The target was phosphoribosyl-AMP cyclohydrolase, with this sequence: MEVLFKPTKASEVPIRHDYDQAVSYFVGAAAAGDDIGIKEDKGFAINPWTAVRFENSKTILNADSATAMGEYYFTTLEGTVAKVEYTFQYKRGADGNLKIVVHHSSLPYSP

We started from an antibody Fv, with these heavy and light chains: VH: QVQLQQPGSELVRPGASVKLSCKASGYSIDFALMHWVKQRPGQGLEWIGNILNIFSLINYNEKFKRKATLTVDTSSNTAYMELSSLTSEDSAVYFCTVHIGDYWGQGTSVTVSS VL: DVVMTQTPLSLPVSLGDQASISCRSSQSLLSRNGINLLHWYLQKPGQSPKLLIYKASERDSGVPDRFSGSGSGTDFTLKISRVEAEDLGVYFCSQMVYKRGTFGGGTKLEIK

The two are predicted to dock like this:
């Protein structure tokens, strides 16, 4: 099972090639467990975000794939908003459902 | 504040199905590794399975693979576990919990009564 | 399958005593990355379990320092240096991870 996953808060393993490595980023090394937990991972999803809002810019549709770019906004407990830019790619799997195959996040340019 | 809200009790007939809910607040359910845990009266804890919805990943304890079905509804920020073909052995308290047990629901007491 | 065995099953104490609870795993819980995948929970009567210790030795936020966890690999210990009334209940050890979860059978800490 393959994905190209590049989050914004990983330095030792910044690009991940499967869902196991992507899971570790989201849940943290302890919750990922076994040999799939990556030590640097603190768990993106464990930190309390009070809201997540998506603003999709455009989706390019093909017969068996879709590519989307946009922004998502994470609101902290303190009420500050972190803006993150995304590129997602989906591919139709053998079961007919769309599966994510590219999940790339980047921070907005900061001079 | 992260909270997991479960209904207090469900009374169901043998052979029927029940769909238990776990509503998250202060947290997006899509990013949660949501576990379900069974506790029969006076007994220990049994892990049923988990779901991580952002990647459509579901894992089951083999013992529950034909008993439980885990889903998430993103629009309501709610995780669900459906228990099928209920018997008296399914009478228990069912908890939802996140990641390594950082937050727990209060549990739903399911009573299977003929 | 990983099997976790807790001893004792019941631990009667007087308030102020030290308590020690053991958890033994049938397989090593030490990951290749140096993480002990063993957590401790307390379930008070009528309540949900609450996390006490994670990764064998790390206290969760708000857990008093009279609780300590130790051990690695297959043998783990939870100690309470001076038992208080609020500590009474059932203690569980667990590995609860992305691909699987297992709980020990529980240790009931109760008044003599």
């Amino acid at each position: 099972m393959e994905v190209l996953f590049k989050p914004t808060k990983a330095s030792e393993v910044p690009i991940r090639h499967d869902y196991d490595q992507a899971v570790s980023y989201f849940v943290g090394a302890a919750a990922a467990g076994d040999d799939i937990g990556i030590k640097e991972d603190k768990g993106f999803a464990i930190n309390p975000w009070t809201a997540v809002r998506f603003e999709n810019s455009k989706t390019i549709l093909n017969a068996d794939s879709a590519t989307a770019m946009g922004e998502y906004y994470f609101t902290t407990l303190e009420g500050t908003v972190a803006k993150v830019e995304y590129t997602f790619q989906y591919k139709r799997g053998a079961d007919g459902n769309l599966k994510i195959v590219v999940h790339h996040s980047s921070l907005p340019y900061s001079p | 504040q992260v909270q997991l809200q479960q209904p207090g009790s469900e009374l169901v007939r043998p052979g029927a199905s029940v769909k238990l809910s776990c509503k998250a607040s202060g947290y997006s359910i899509d990013f949660a590794l949501m576990h379900w845990v069974k506790q029969r009266p006076g007994q220990g804890l049994e892990w049923i399975g988990n779901i991580l919805n952002i990647f459509s990943l579901i894992n089951y304890n083999e013992k529950f693979k034909r008993k439980a079905t885990l889903t998430v509804d993103t629009s309501s920020n709610t995780a669900y576990m459906e228990l099928s073909s209920l018997t008296s052995e399914d009478s228990a308290v069912y908890f939802c919990t996140v990641h390594i047990g950082d937050y727990w629901g209060q549990g739903t007491s399911v009573t299977v009564s003929s | 399958d990983v099997v976790m065995t807790q001893t004792p099953l019941s631990l009667p104490v007087s308030l102020g005593d030290q308590a020690s609870i053991s958890c033994r795993s049938s397989q090593s819980l030490l990951s290749r990355n140096g993480i002990n995948l063993l957590h401790w929970y307390l379930q008070k009567p009528g309540q949900s379990p609450k996390l006490l210790i994670y990764k064998a030795s790390e206290r969760d936020s708000g857990v008093p320092d009279r609780f300590s966890g130790s051990g690695s690999g297959t043998d783990f210990t939870l100690k309470i240096s001076r038992v208080e009334a609020e500590d009474l209940g059932v203690y569980f050890c667990s590995q609860m991870v992305y691909k699987r979860g297992t709980f020990g059978g529980g240790t009931k800490l109760e008044i003599k």

The site combined a hydrophobic helical face, including target Y19, V23 and F26, with nearby strands and a loop carrying the acidic D34 and D35. The heavy chain covered much of the hydrophobic surface, while the light chain met that loop and target D20. Numbering runs sequentially along each chain.

All structures and effects on binding were computed by a structure prediction model, not measured. Each mutant was compared with the best design so far, the reference, and only improvements were carried forward.

## Mutant 1: heavy L57D, light R100Y

Heavy L57 grazed target Y19 and V23, and light R100 formed a salt bridge with target D34. In the prediction, heavy L57D with light R100Y seemed unfavorable to binding. The aspartate only brushed Y19, and the tyrosine found no lasting contact. Losing the bridge probably hurt, though neither edit was tested alone.

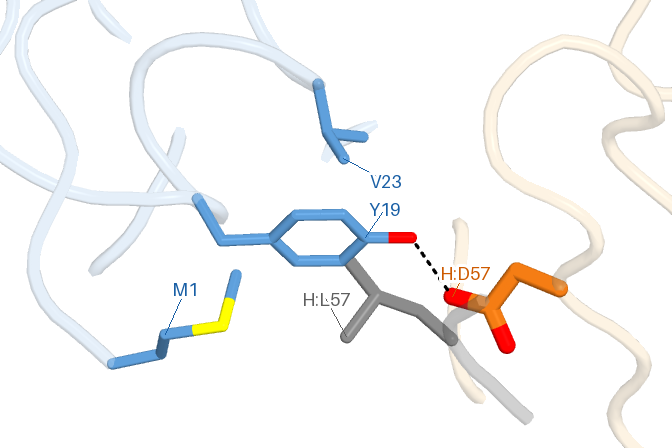
Heavy L57D is shown near target Y19 and V23, with the old side chain gray, the new one orange and target residues blue. Here and below, any dashes link polar atoms that lie close in one sampled model; the text goes by what most predictions agree on, which may be fewer bonds.

## Mutant 2: heavy Y27F

Heavy Y27F removed the hydroxyl from a tyrosine that rested against target A45 and hydrogen-bonded to its backbone. Mutant and reference were predicted to bind about equally. Phenylalanine made a backbone hydrogen bond with target W49 instead, suggesting the hydroxyl was dispensable.

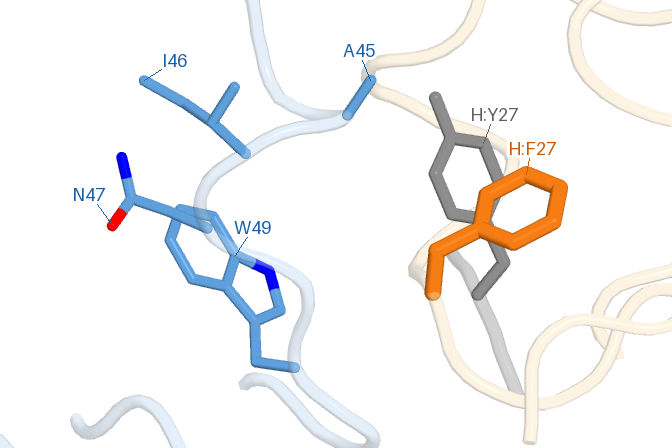
Heavy Y27F is shown near target A45 and W49.

## Mutant 3: heavy I54E

Heavy I54E replaced an isoleucine lying against target F26. Our model estimated that it diminished binding. Glutamate left F26 and only skimmed target H103, while light R32 lost its salt bridge to target D35. A charge was probably costly beside this hydrophobic patch.

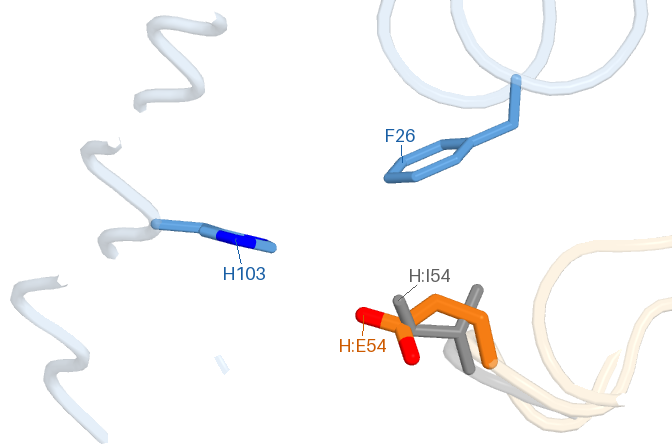
Heavy I54E is shown with target F26 and H103.

## Mutant 4: light S31K

Light S31K put lysine where serine had brushed target D34 and D35. The predicted interface was about as good as the reference's. Lysine leaned on D34 without forming a salt bridge, perhaps explaining why the complementary charge added nothing.

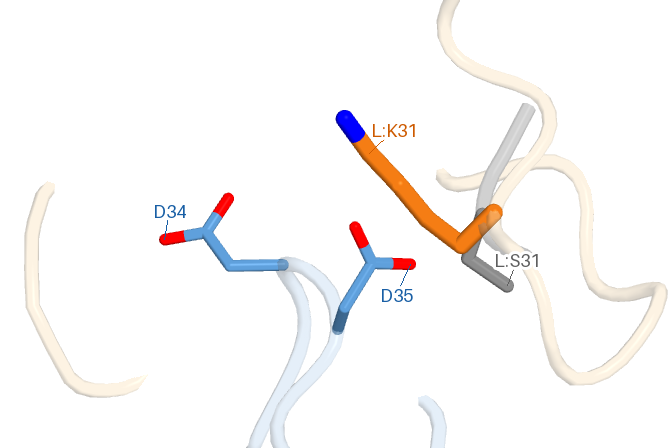
Light S31K is shown beside target D34 and D35.

## Mutant 5: light K99N

Light K99N replaced the lysine that formed a salt bridge with target D20. It appeared strongly unfavorable to predicted binding. The model could no longer place the antibody with confidence, so new contacts could not be read. Short, neutral asparagine presumably could not replace an anchoring charge pair.

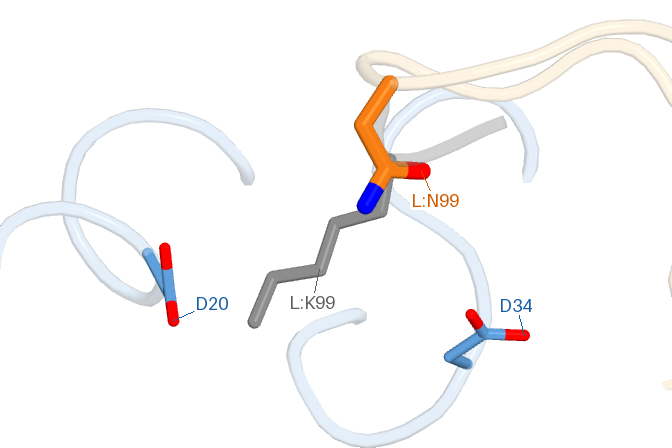
Light K99N is shown with target D20 and D34.

## Mutant 6: light Y98T

Light Y98T shortened a residue that touched target V23, A32 and I36 and shared a backbone hydrogen bond with A31. Against the reference, predicted binding was about the same. Threonine kept that bond, still touched A32 and added hydrogen bonds to its backbone, possibly offsetting the lost ring.

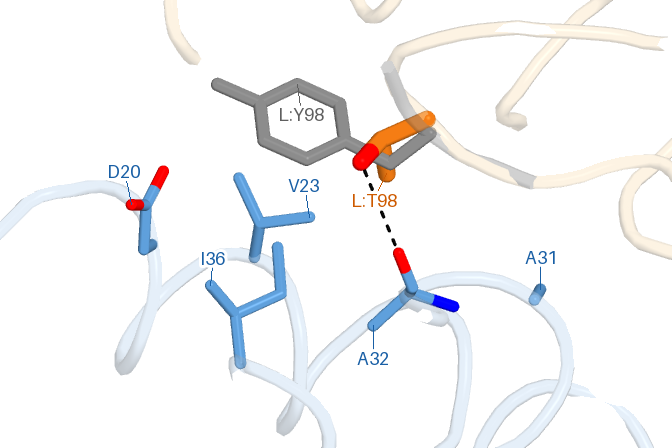
Light Y98T is shown among target V23, A31, A32 and I36.

## Mutant 7: heavy I54T

Heavy I54T changed the isoleucine against target F26 to threonine. Our model estimated essentially no change in binding. Unlike glutamate, threonine kept the F26 contact, so a branched, uncharged side chain seemed sufficient.

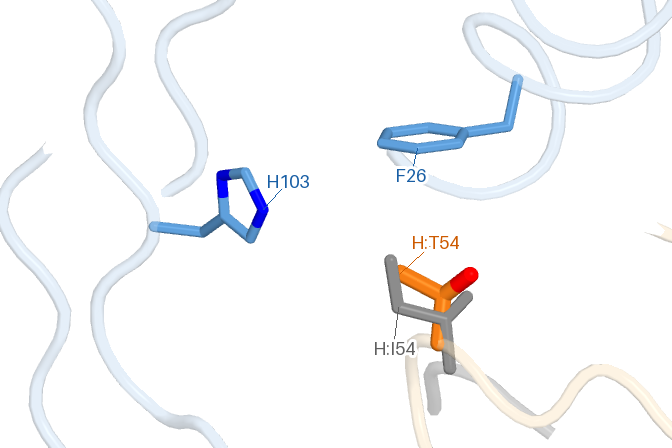
Heavy I54T is shown with target F26 and H103.

## Mutant 8: light V97S

Light V97S replaced a valine resting on target G33. The computed interface was likely better, and this mutant became the reference. Serine only skimmed target A30 through G33, but light I35 reached target K39, and light Y98 hydrogen-bonded to target D20. The smaller residue may have let neighboring loops settle.

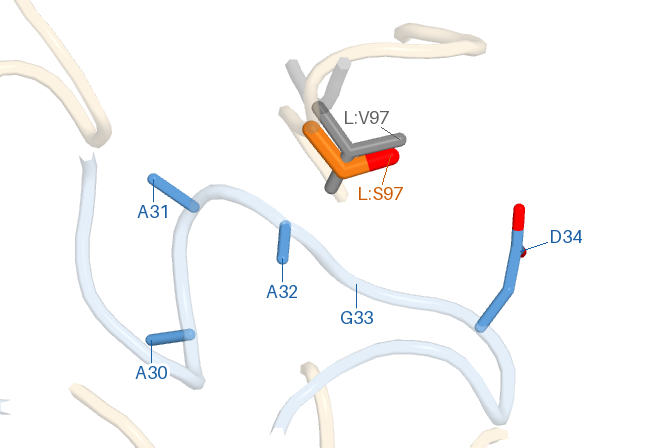
Light V97S is shown alongside target A30 through D34.

## Mutant 9: heavy F55Y, light R32K

Heavy F55 lay against target Y19, A22, V23 and F26, while light R32 held target D35 through packing, a backbone hydrogen bond and a salt bridge. Heavy F55Y with light R32K seemed favorable to modelled binding, and both entered the reference.

Tyrosine traded V23 for target I100 and hydrogen-bonded to target H103. Lysine kept the D35 contacts except the bridge. The new hydroxyl plausibly helped, but the pairing left credit unresolved.

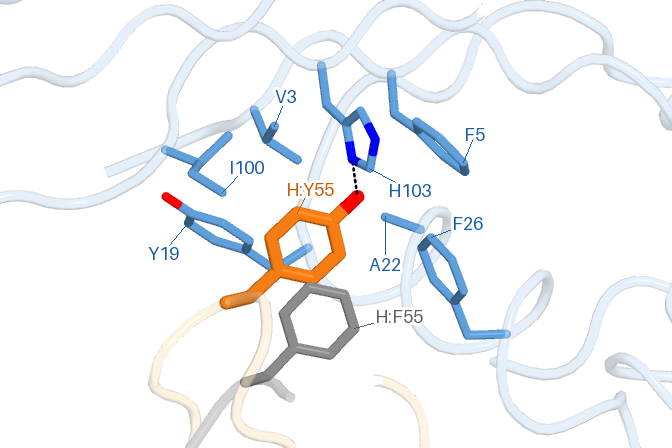
Heavy F55Y is shown among target Y19, A22, F26, I100 and H103.

## Mutant 10: heavy I29L

Heavy I29L altered a residue with no stable target contact. This mutant was predicted to bind tighter and became the reference. Leucine made no stable contact either, but heavy S28 gained a backbone hydrogen bond with target W49 and packing against A51, and heavy F31 reached target Y72. The effect was probably indirect, through loop shape.

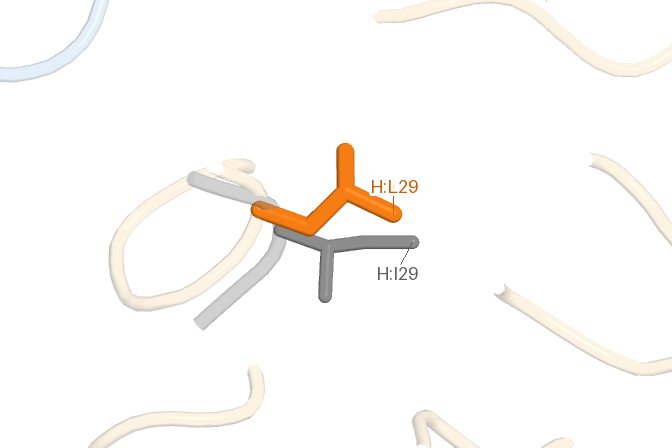
Heavy I29L is shown with no target residue close enough to draw.

## Mutant 11: heavy S28G, heavy Y55F

Heavy S28G changed the serine beside target W49 and A51, and heavy Y55F changed the tyrosine hydrogen-bonded to target H103 and, through backbone, target K99. Our model estimated that the pair greatly diminished binding.

Glycine kept the W49 bond but lost A51, while phenylalanine stayed well packed but lost both hydrogen bonds. A looser loop, the missing hydroxyl or both could have been responsible.

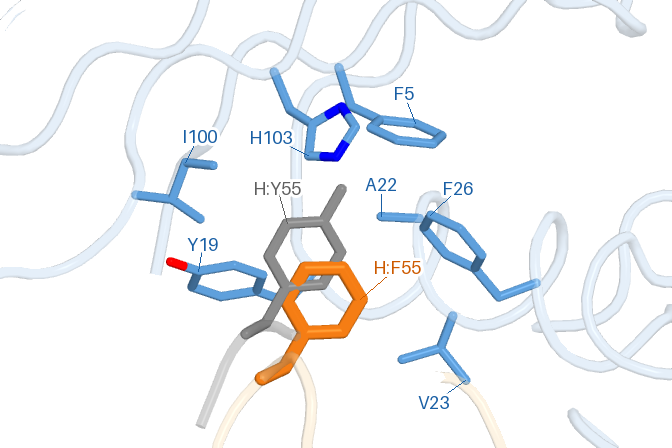
Heavy Y55F is shown among target Y19, V23, F26 and H103.

## Mutant 12: light N33W

Light N33W enlarged a residue hydrogen-bonded to the backbone of target G37. The predicted interface roughly matched the reference's. Tryptophan kept a bond to G37 and reached target K39, while light R100 lost its packing against target D34. These changes may have cancelled out.

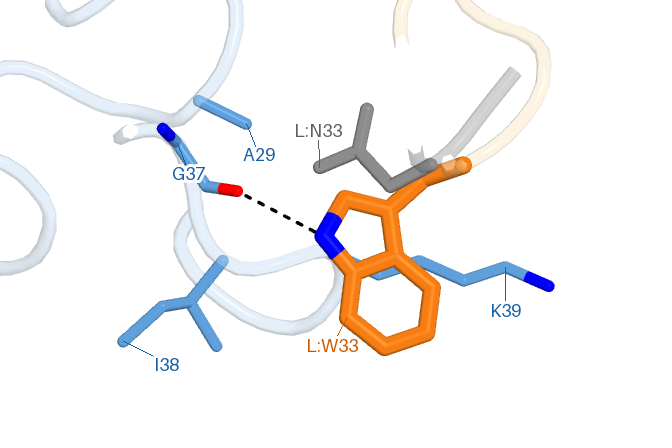
Light N33W is shown near target G37 and K39.

## Mutant 13: heavy D30T

Heavy D30T replaced an aspartate that scarcely reached target V52 and F54. It appeared favorable to predicted binding and joined the reference. Threonine nestled against both residues, probably because its methyl group suited their hydrophobic surface better than a carboxylate did.

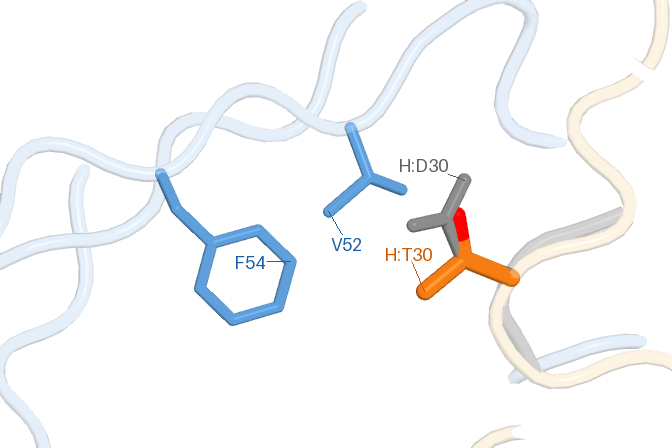
Heavy D30T is shown beside target V52 and F54.

## Mutant 14: heavy S28A

Heavy S28A removed the hydroxyl from the serine that touched target A51 and shared a backbone hydrogen bond with W49. Mutant and reference were expected to bind similarly. Alanine preserved both contacts, suggesting neither needed the hydroxyl.

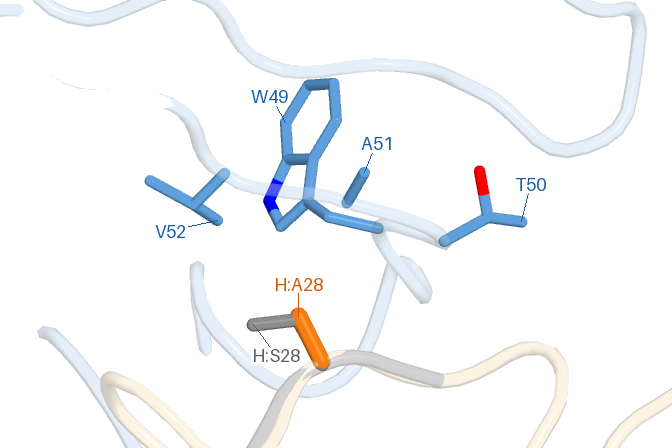
Heavy S28A is shown alongside target W49 through V52.

## Mutant 15: heavy Y27E

Heavy Y27E replaced a tyrosine that by then rested on target P48, still hydrogen-bonded to the A45 backbone. Our model estimated weaker binding. Glutamate merely grazed target A45, W49 and T50. Since phenylalanine had been tolerated, the ring was probably what mattered.

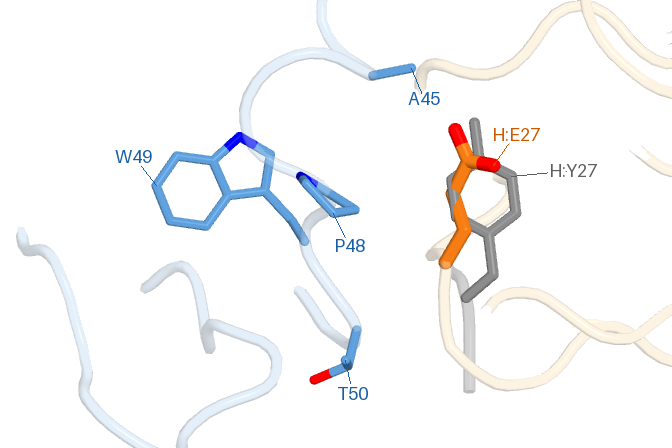
Heavy Y27E is shown near target A45, P48, W49 and T50.

## Mutant 16: heavy G26L

Heavy G26L added a side chain where glycine had brushed target T50. The computed interface was likely on a par with the reference's. Leucine made fuller contact with T50, perhaps too peripheral to matter.

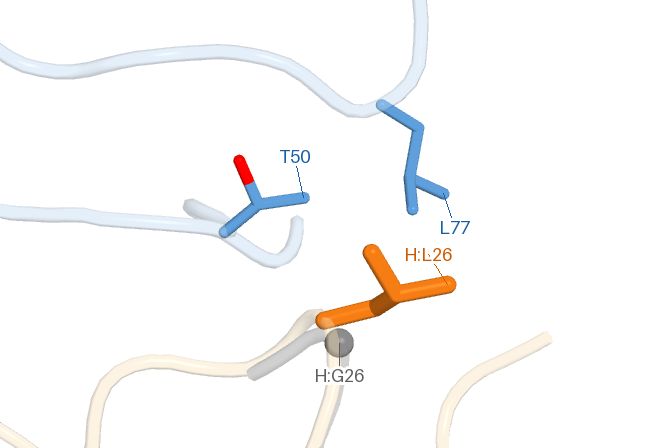
Heavy G26L is shown with target T50 and L77.

## Mutant 17: heavy L52K, light S97T

Heavy L52 touched target V23, and light S97 skimmed target A30 through G33. Heavy L52K with light S97T seemed unfavorable to modelled binding.

Lysine lay against target F26 and V27, and threonine against G33. Light R100 lost its salt bridge to target D34, and light K32 its backbone hydrogen bond to target D35. Charge on the hydrophobic helix or renewed bulk at light 97 may have shifted the fit, but neither was isolated.

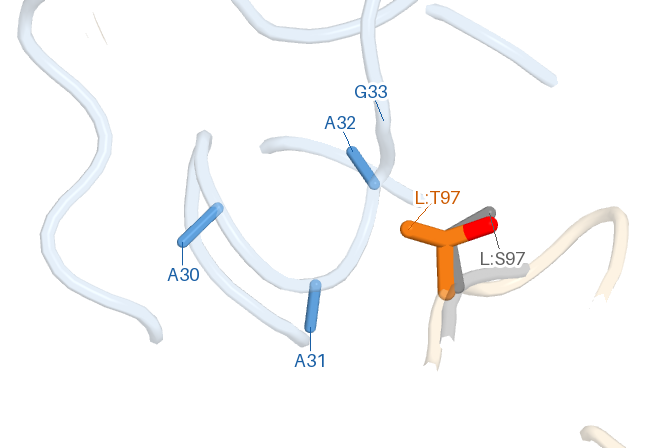
Light S97T is shown alongside target A30 through G33.

## The final design

The best design was mutant 13, carrying heavy I29L, D30T and F55Y with light R32K and V97S. Its interface was confidently modelled, and its predicted binding far exceeded the starting antibody's.

Its chains were: VH: QVQLQQPGSELVRPGASVKLSCKASGYSLTFALMHWVKQRPGQGLEWIGNILNIYSLINYNEKFKRKATLTVDTSSNTAYMELSSLTSEDSAVYFCTVHIGDYWGQGTSVTVSS VL: DVVMTQTPLSLPVSLGDQASISCRSSQSLLSKNGINLLHWYLQKPGQSPKLLIYKASERDSGVPDRFSGSGSGTDFTLKISRVEAEDLGVYFCSQMSYKRGTFGGGTKLEIK

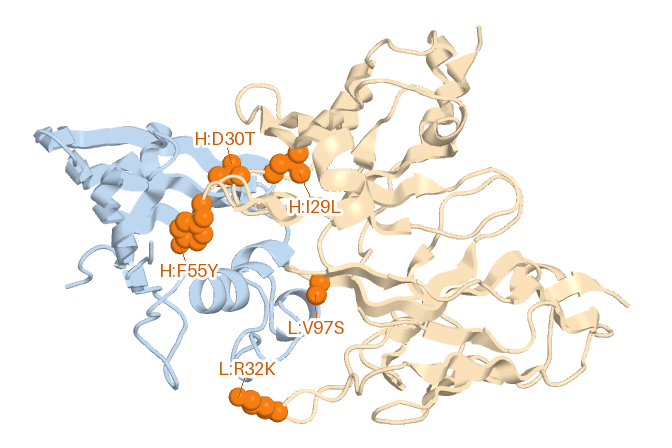
The final complex is shown with the target pale blue, the binder pale orange and side chains changed from the start as orange spheres.

So what did this target want? On the heavy chain, the predictions favored uncharged packing: an aromatic ring at 27, leucine at 29, threonine at 30, and isoleucine or threonine at 54. Heavy F31, never edited, lay among target aromatics. Heavy Y55 combined packing with a hydrogen bond to target H103, though it was only changed in paired edits.

On the light chain, they favored lysine at 99 opposite target D20, a small serine at 97 and, less certainly, arginine at 100 opposite target D34. Light 98 accepted tyrosine or threonine, and heavy 28 serine or alanine, with backbone hydrogen bonds intact.

Extra bulk at heavy 26, light 31 or light 33 brought no predicted gain. Above all, the predictions argued against placing acidic side chains on the hydrophobic face or giving up the salt bridge to target D20.